# Mutating a two-helix minibinder against an AraC family regulator

The target was an AraC family transcriptional regulator from Actinomycetes, possibly a single domain of the full protein. The site was a largely helical surface mixing hydrophobic patches with arginines and glutamates. The binder had 75 residues, forming two helices joined by a loop. Every structure and binding outcome here was computed, not measured.

Target sequence: MDAQDLANLAHLRRARDLIDREYARPLDVPTMARHALMSPAYFSRRFRAAYGETPYSYLMTRRIERAMALLRAGSSVTDACMEVGCTSLGSFSSRFTELVGETPSAYRAREHEAVAAMPACVAKLTTRPTRELPSRNGEAVRDPAP

Starting binder: KEKLLKIIAEIEIFVNKYPAKEFKKLEKYNKKKKKKGKFSKEISRISSAIFPYLTEARSALHDLLDALQIKILAS

Structure prediction before any mutation:
């Protein structure tokens, strides 16, 4: 890995960190690319080359992971969809089913039963809380809140 | 310290590409079983347990790599 590859990865990490913090807000590829200091087309290619999936696909895995936690906690399907930043219930349900393997409604109906049946290490992983949003490595002074 | 940061970067790429491959396998499998229709409840239970396992493992590895980077940069 040469110096250019390291610099690109550092920039891609900034976009990954943005997705991990802000997945529930409106977030599009041009915005992610700006955080990586790349054009949208270049960003999408480099992100896929480095991480093996498109930036949108990565965003959706974060949204679906959070939605599963909300459904286990008792949120309705509609509420979970809106809380994770999805604007179309149909698209949300479709993507959820593709990744998870059952509809959001079916998952909600049995979520505590599935957790109880898993090995302890898997149950710990599936109940892991959403990470807090402290400043990420290398950007502590960039907190936009103030 | 530069050499250690390069090793961590190579590990990060590997750690992300592996879950991405498995997500694609799950997606393909879930589409295939939906068309077949058989044993969908039990298979759905197993499939739905795998996805959060992969995402949580990815998150845990990212946290570990971030912590190692901090220690290396502080040394």
């Amino acid at each position: 890995m040469d110096a250019q590859d390291l610099a690109n990865l550092a920039h891609l990490r900034r976009a990954r960190d943005l997705i991990d913090r802000e997945y529930a807000r409106p977030l599009d590829v041009p915005t992610m690319a700006r955080h990586a200091l790349m054009s949208p087309a270049y960003f999408s290619r480099r992100f896929r080359a480095a991480y093996g999936e498109t930036p949108y696909s990565y965003l959706m895995t974060r949204r679906i992971e959070r939605a599963m936690a909300l459904l286990r906690a008792g949120s309705s399907v509609t509420d979970a969809c809106m809380e994770v930043g999805c604007t179309s219930l149909g698209s949300f349900s479709s993507r959820f089913t593709e990744l998870v393997g059952e509809t959001p409604s079916a998952y909600r109906a049995r979520e505590h039963e599935a957790v109880a049946a898993m090995p302890a290490c898997v149950a710990k992983l599936t109940t892991r809380p959403t990470r807090e949003l402290p400043s990420r490595n290398g950007e502590a002074v960039r907190d936009p809140a103030p | 310290k530069e050499k250690l940061l390069k090793i961590i970067a190579e590990i990060e790429i590997f750690v992300n590409k592996y879950p991405a491959k498995e997500f694609k396998k799950l997606e393909k499998y879930n589409k295939k079983k939906k068309k077949k229709g058989k044993f969908s409840k039990e298979i759905s239970r197993i499939s739905s347990a795998i996805f959060p396992y992969l995402t949580e493992a990815r998150s845990a590895l990212h946290d570990l790599l971030d912590a190692l980077q901090i220690k290396i940069l502080a040394s």

Each design was made from, and compared with, the parent sequence, meaning the best binder up to that point.

## 1. A9K + L26K + D63F

Binder A9 packed on target M1, L26 grazed target E98 and L99, and D63 formed a salt bridge with target R128. The combination was a large predicted loss for binding. No reliable pose emerged, so neither the broken ion pair nor either new lysine could be singled out.

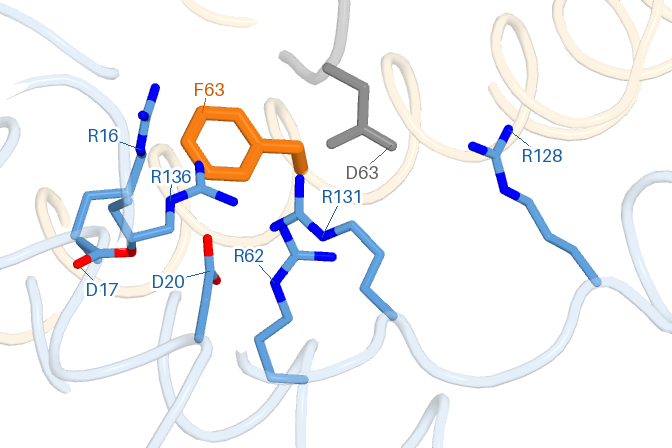
D63F, overlaid on the parent's pose, with target R16, R128 and R131; in close-ups the old side chain is gray, the new one orange and target residues blue. These views use one predicted model apiece and draw its polar contacts as dashes; the text goes by what most predictions agree on, which may be fewer bonds.

## 2. I50T

I50, in binder helix 2, had no stable target contact. Versus the parent sequence, the variant was predicted to be a much stronger binder, and it became the new parent. T50 made no stable contact either. Binder E12 gained packing on target L9, while binder R58 lost its hydrogen bond to target T61. These changes hardly explained the gain; the smaller, polar residue may have altered how the helices settled.

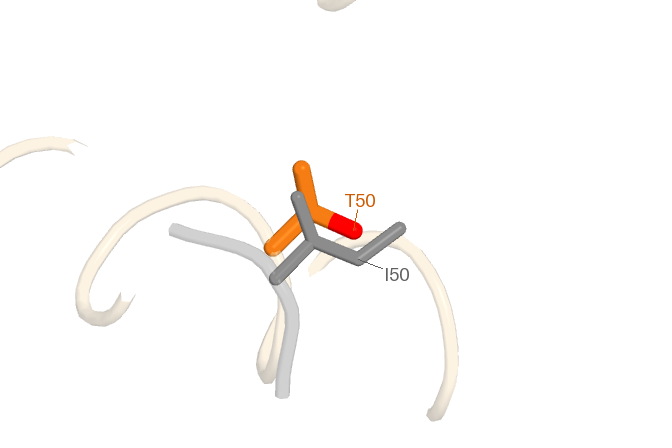
I50T, with no target residue close enough to be drawn.

## 3. K6R + E27F + R58Q

Binder K6 brushed target M1. E27 formed a salt bridge with target R95 beside E98, and R58 paired with target E53 while packing on target Y58. The variant was likely a far poorer binder than the parent, and it could not be placed confidently. Removing charge pairs from both helices was a plausible cause.

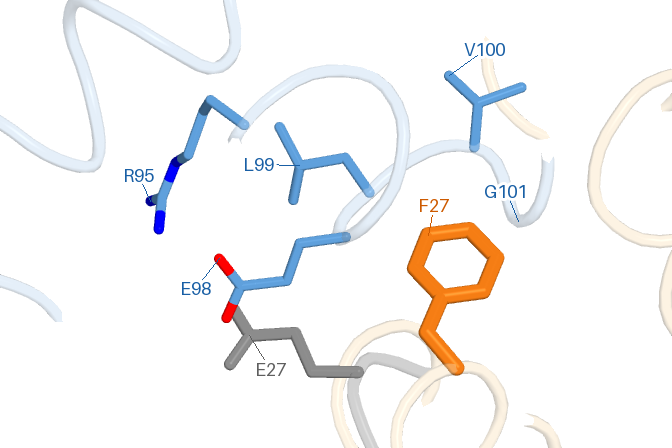
E27F with target R95, E98 and L99.

## 4. A9M + E10G + K33F + Q69L

Binder A9 rested on target M1, which E10 only skimmed. K33 hydrogen-bonded to the backbone of target G101, and Q69 lightly touched target R13. Once mutated, the binder was expected to grip far more loosely, with no dependable pose. Phenylalanine could not supply lysine's hydrogen bond, and glycine may have weakened helix 1.

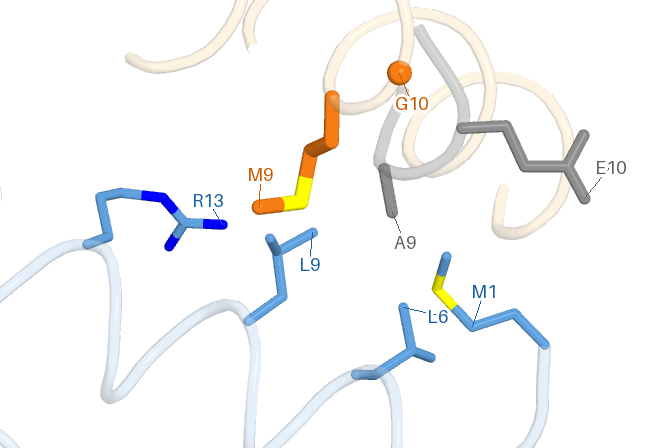
A9M + E10G, overlaid on the parent's pose, with target M1, L6, L9 and R13.

## 5. H62F

Binder H62 packed on target R16. With phenylalanine there, predicted affinity fell sharply. F62 still packed on R16 and also reached target Y58, so the contacts did not explain the drop. Histidine's polar ring may have suited this charged neighborhood better.

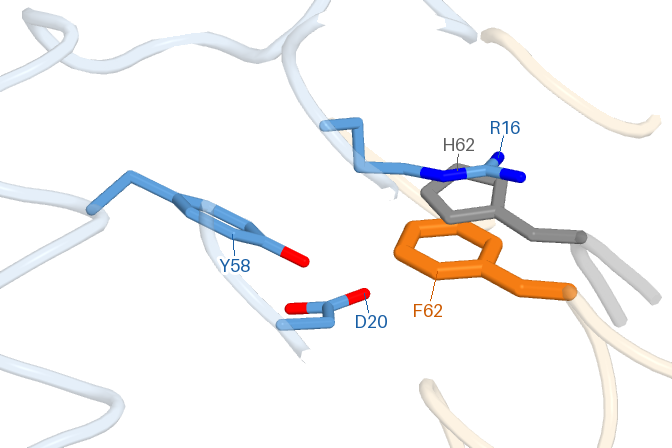
H62F with target R16, D20 and Y58.

## 6. S44R + R45W + F51E

Binder S44 hydrogen-bonded to the backbone of target G101, R45 lay near target R110, and F51 packed on target T61, I64, E65, M68 and L99. The mutations produced much looser predicted binding and no credible pose. F51E was the obvious suspect, though not isolated, since it put a negative charge into a mostly hydrophobic patch beside a glutamate.

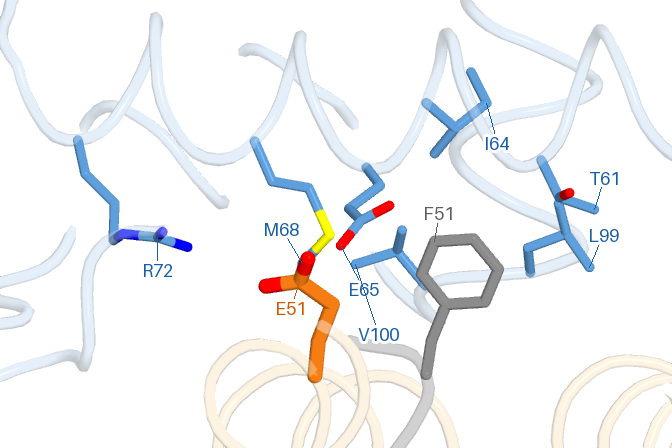
F51E, overlaid on the parent's pose, with target T61, I64, E65, M68 and L99.

## 7. A20M + E56D + S59P + A60M

Binder A20 packed on target G52 and E53, and E56 sat near the like-charged target E65. S59 and A60 had no lasting contacts. This set was a heavy loss for computed binding, leaving the pose uncertain. Proline probably disrupted helix 2, and methionine may not have fitted alanine's space at position 20.

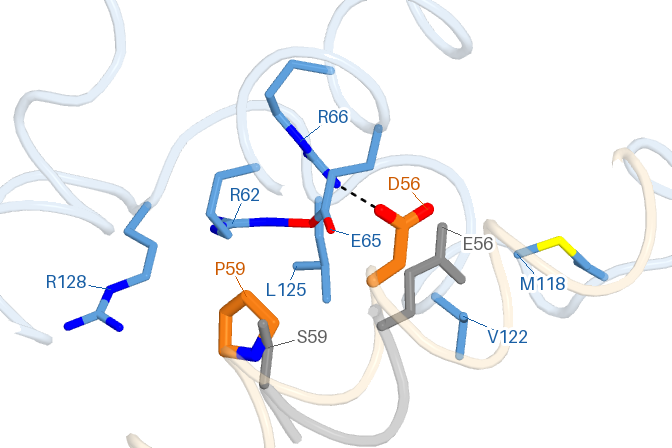
E56D + S59P with target R62, E65 and R66.

## 8. R45F

Binder R45 lay close to target R110, a potentially repulsive pairing. Versus the parent, R45F was predicted to be by far the weaker binder. F45 only grazed R110, and binder E12 gained a hydrogen bond to target Y51. The contacts offered no clear cause, but removing a like charge did not by itself help.

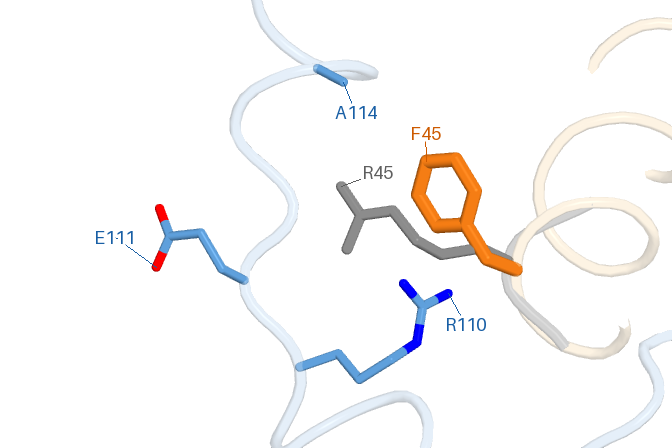
R45F with target R110, E111 and A114.

## 9. K6F + I13W + N16M

In binder helix 1, K6 skimmed target M1, I13 packed on target M1 and L9, and N16 on target Y51. The variant was modelled as a much poorer binder, and its pose shifted. W13 left L9 for target D5 and A50 while keeping M1; M16 stayed on Y51, and F6 brushed target L6. Binder K17 lost its packing on Y51, and K33 its bond to target G101. The bulky tryptophan may have displaced the helix.

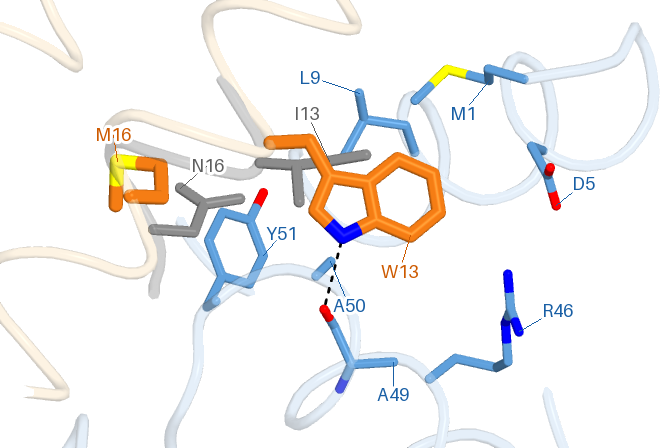
I13W + N16M with target M1, D5, L9, A50 and Y51.

## 10. E27L + R45S + S47A

Binder E27 paired with target R95, R45 neighbored target R110, and S47 grazed target L99, V100 and G101. With these mutations, the expected grip was far looser, and no convincing pose was found. Losing the salt bridge may have contributed, although position 45 had already proved sensitive alone.

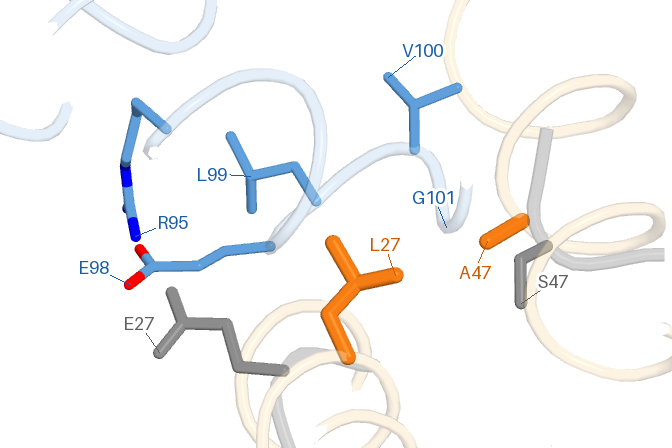
E27L + S47A, overlaid on the parent's pose, with target R95, L99, V100 and G101.

## 11. E27Q + Y53L + D63S + Q69N

Binder E27 held its salt bridge with target R95, and Q69 brushed target R13. Y53 and D63 had no stable contacts in this parent. Predicted affinity was lowered. Q27 hydrogen-bonded to target E98 and packed on target L99, but no longer paired with R95; the other mutated positions gained nothing. Binder I13 and K17 also lost packing. A neutral amide seemed an incomplete substitute for the charge.

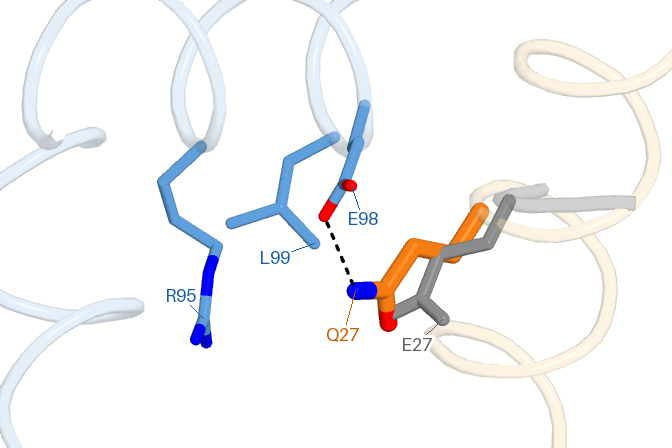
E27Q with target R95, E98 and L99.

## 12. K17L + Y53K + S59G

Binder K17 hydrogen-bonded to the backbone of target A49 and packed on target A50 and Y51. Y53 and S59 had no persistent partners. The mutations produced roughly equivalent predicted binding, and the parent was kept. L17 preserved the packing without the hydrogen bond, suggesting that the aliphatic part of the side chain did much of the work.

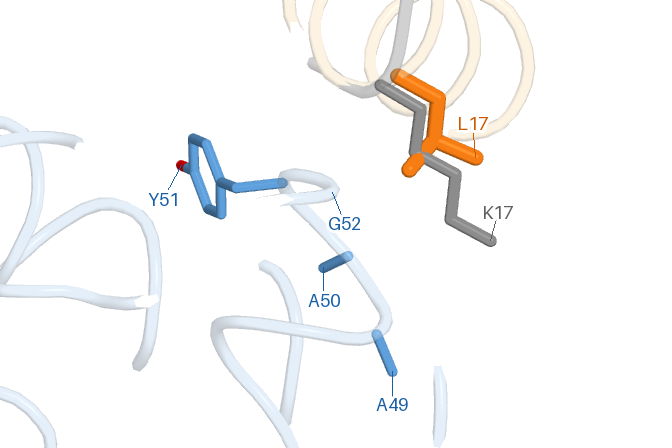
K17L with target A49, A50 and Y51.

## 13. K17R + K31R + F39M + Q69I

Binder K17 engaged target A49, A50 and Y51. K31 lightly touched target E98, as Q69 did target R13, while loop residue F39 had no stable contact. Together the mutations were a predicted gain for binding, and all entered the parent. R17 kept lysine's contacts, R31 formed a salt bridge with E98, M39 brushed target G101, and I69 remained marginal. Arginine's longer reach to E98 was a plausible benefit, but was not tested alone.

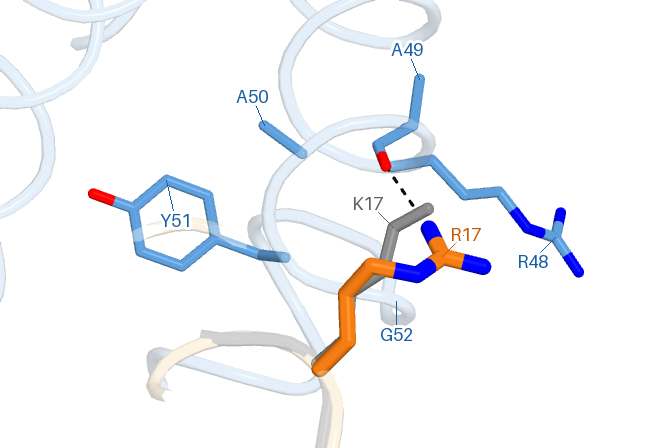
K17R with target A49, A50 and Y51.

## 14. A9W + E27D + R31K + S44G

Binder A9 packed on target M1, while E27 and R31 paired with target R95 and E98, respectively. S44 bonded to the backbone of target G101 and packed on target E102. Versus the parent, this variant was probably a much weaker binder. W9 packed on target L9 instead, and G44 barely reached the target. Shorter D27 lost R95 yet stayed near the like-charged E98, on which K31 merely packed. Losing both salt bridges likely mattered.

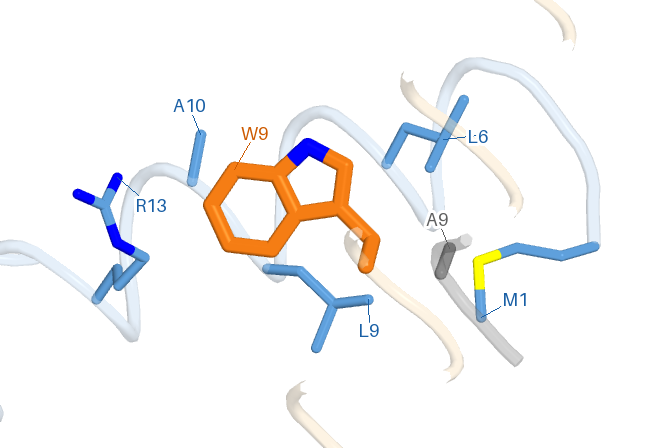
A9W with target M1, L6 and L9.

## 15. K34H + S44G + A57G

Binder K34 skimmed target T97, S44 contacted target G101 and E102, and A57 had no stable partner. The variant was likely a better binder, and it became the parent. H34 still only skimmed T97, G44 gave up serine's hydrogen bond, and G57 made no lasting contact. Binder R58 regained its bond to target T61. The smaller residues may have let helix 2 settle differently, and S44G now seemed an unlikely sole cause of the previous loss.

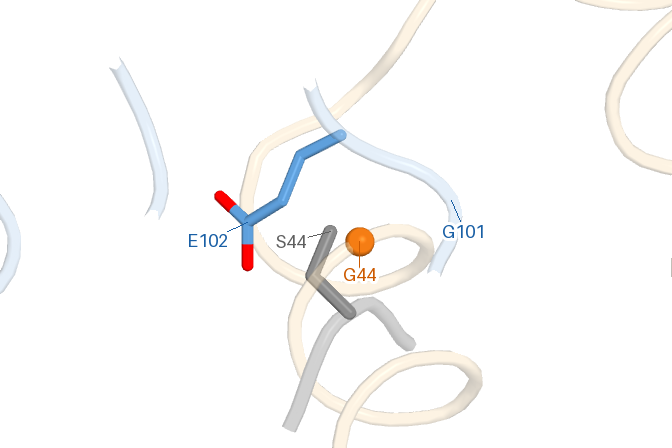
S44G with target G101 and E102.

## 16. S47A + P52T + E56Q

Binder S47 grazed target L99, V100 and G101, P52 packed on target M68, and E56 lay near target E65. The mutated binder was expected to grip much more loosely, and its pose moved. T52 left M68 and only brushed target M118, while A47 and Q56 had no stable contacts. Binder R45 gained a salt bridge with target E113, but E12, I13 and F23 lost packing. Proline may have shaped helix 2 to fit this surface.

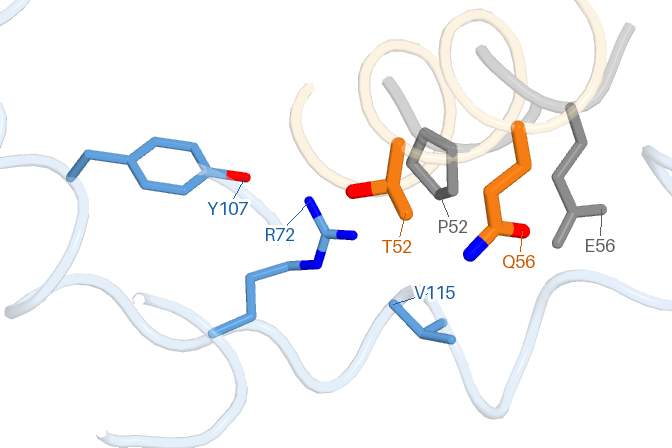
E56Q + P52T with target R72, Y107 and V115, the parent overlaid on the new pose.

## 17. S59T

Binder S59 lightly touched target R62. Threonine neither raised nor lowered predicted affinity appreciably, so the parent was kept. T59 hydrogen-bonded to R62, but an exposed bond competing with water may have been worth little.

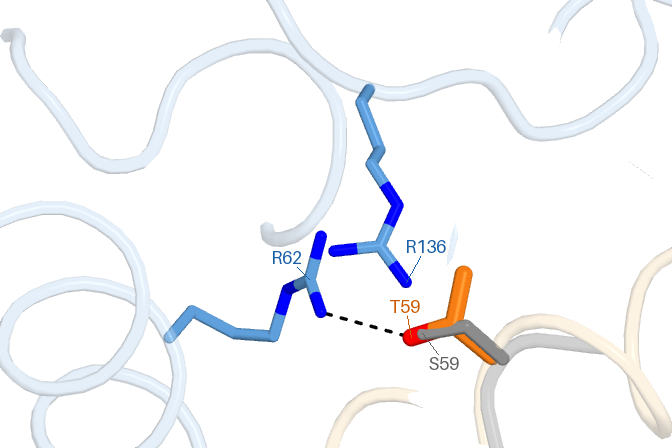
S59T with target R62 and R136.

## The final binder

Design 15 was the best overall, with a confidently modelled interface and far better predicted binding than the start. It carried I50T + K17R + K31R + F39M + Q69I + K34H + S44G + A57G.

Final binder: KEKLLKIIAEIEIFVNRYPAKEFKKLEKYNRKKHKKGKMSKEIGRISSATFPYLTEGRSALHDLLDALIIKILAS

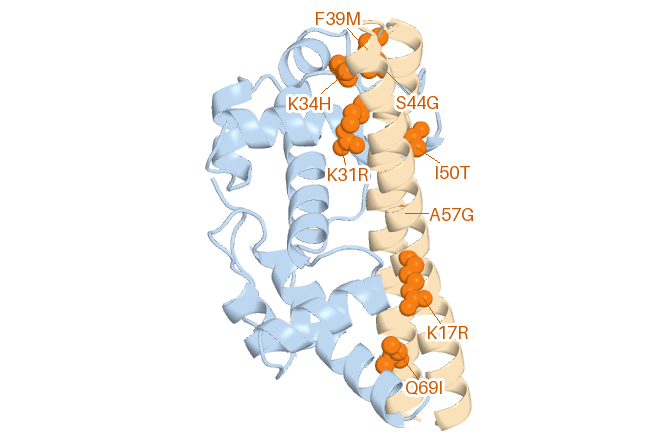
The final complex, target pale blue and binder pale orange, with side chains that differ from the start as orange spheres.

## What the target wants

The predictions favored a hydrophobic center, with binder F51 on target T61, I64, M68 and L99, flanked by F23 and P52. Small A9 and medium-sized I13 suited target M1 and L9. Position 17 took a long or aliphatic side chain against target Y51, and S48 made a backbone hydrogen bond with target V100.

Around that center, they favored charges with enough reach: binder E27 to target R95, R31 to target E98, R58 to target E53, and E12 and D66 to target R16. Every design replacing E27 fared worse, though each carried other mutations.

Single mutations supported threonine over isoleucine at binder position 50, and argued against phenylalanine at 45 or 62. Less directly, the predictions disfavored bulk at 9 or 13, charge at 51, proline at 59 and replacing P52. An added contact or a removed like charge did not reliably improve predicted binding.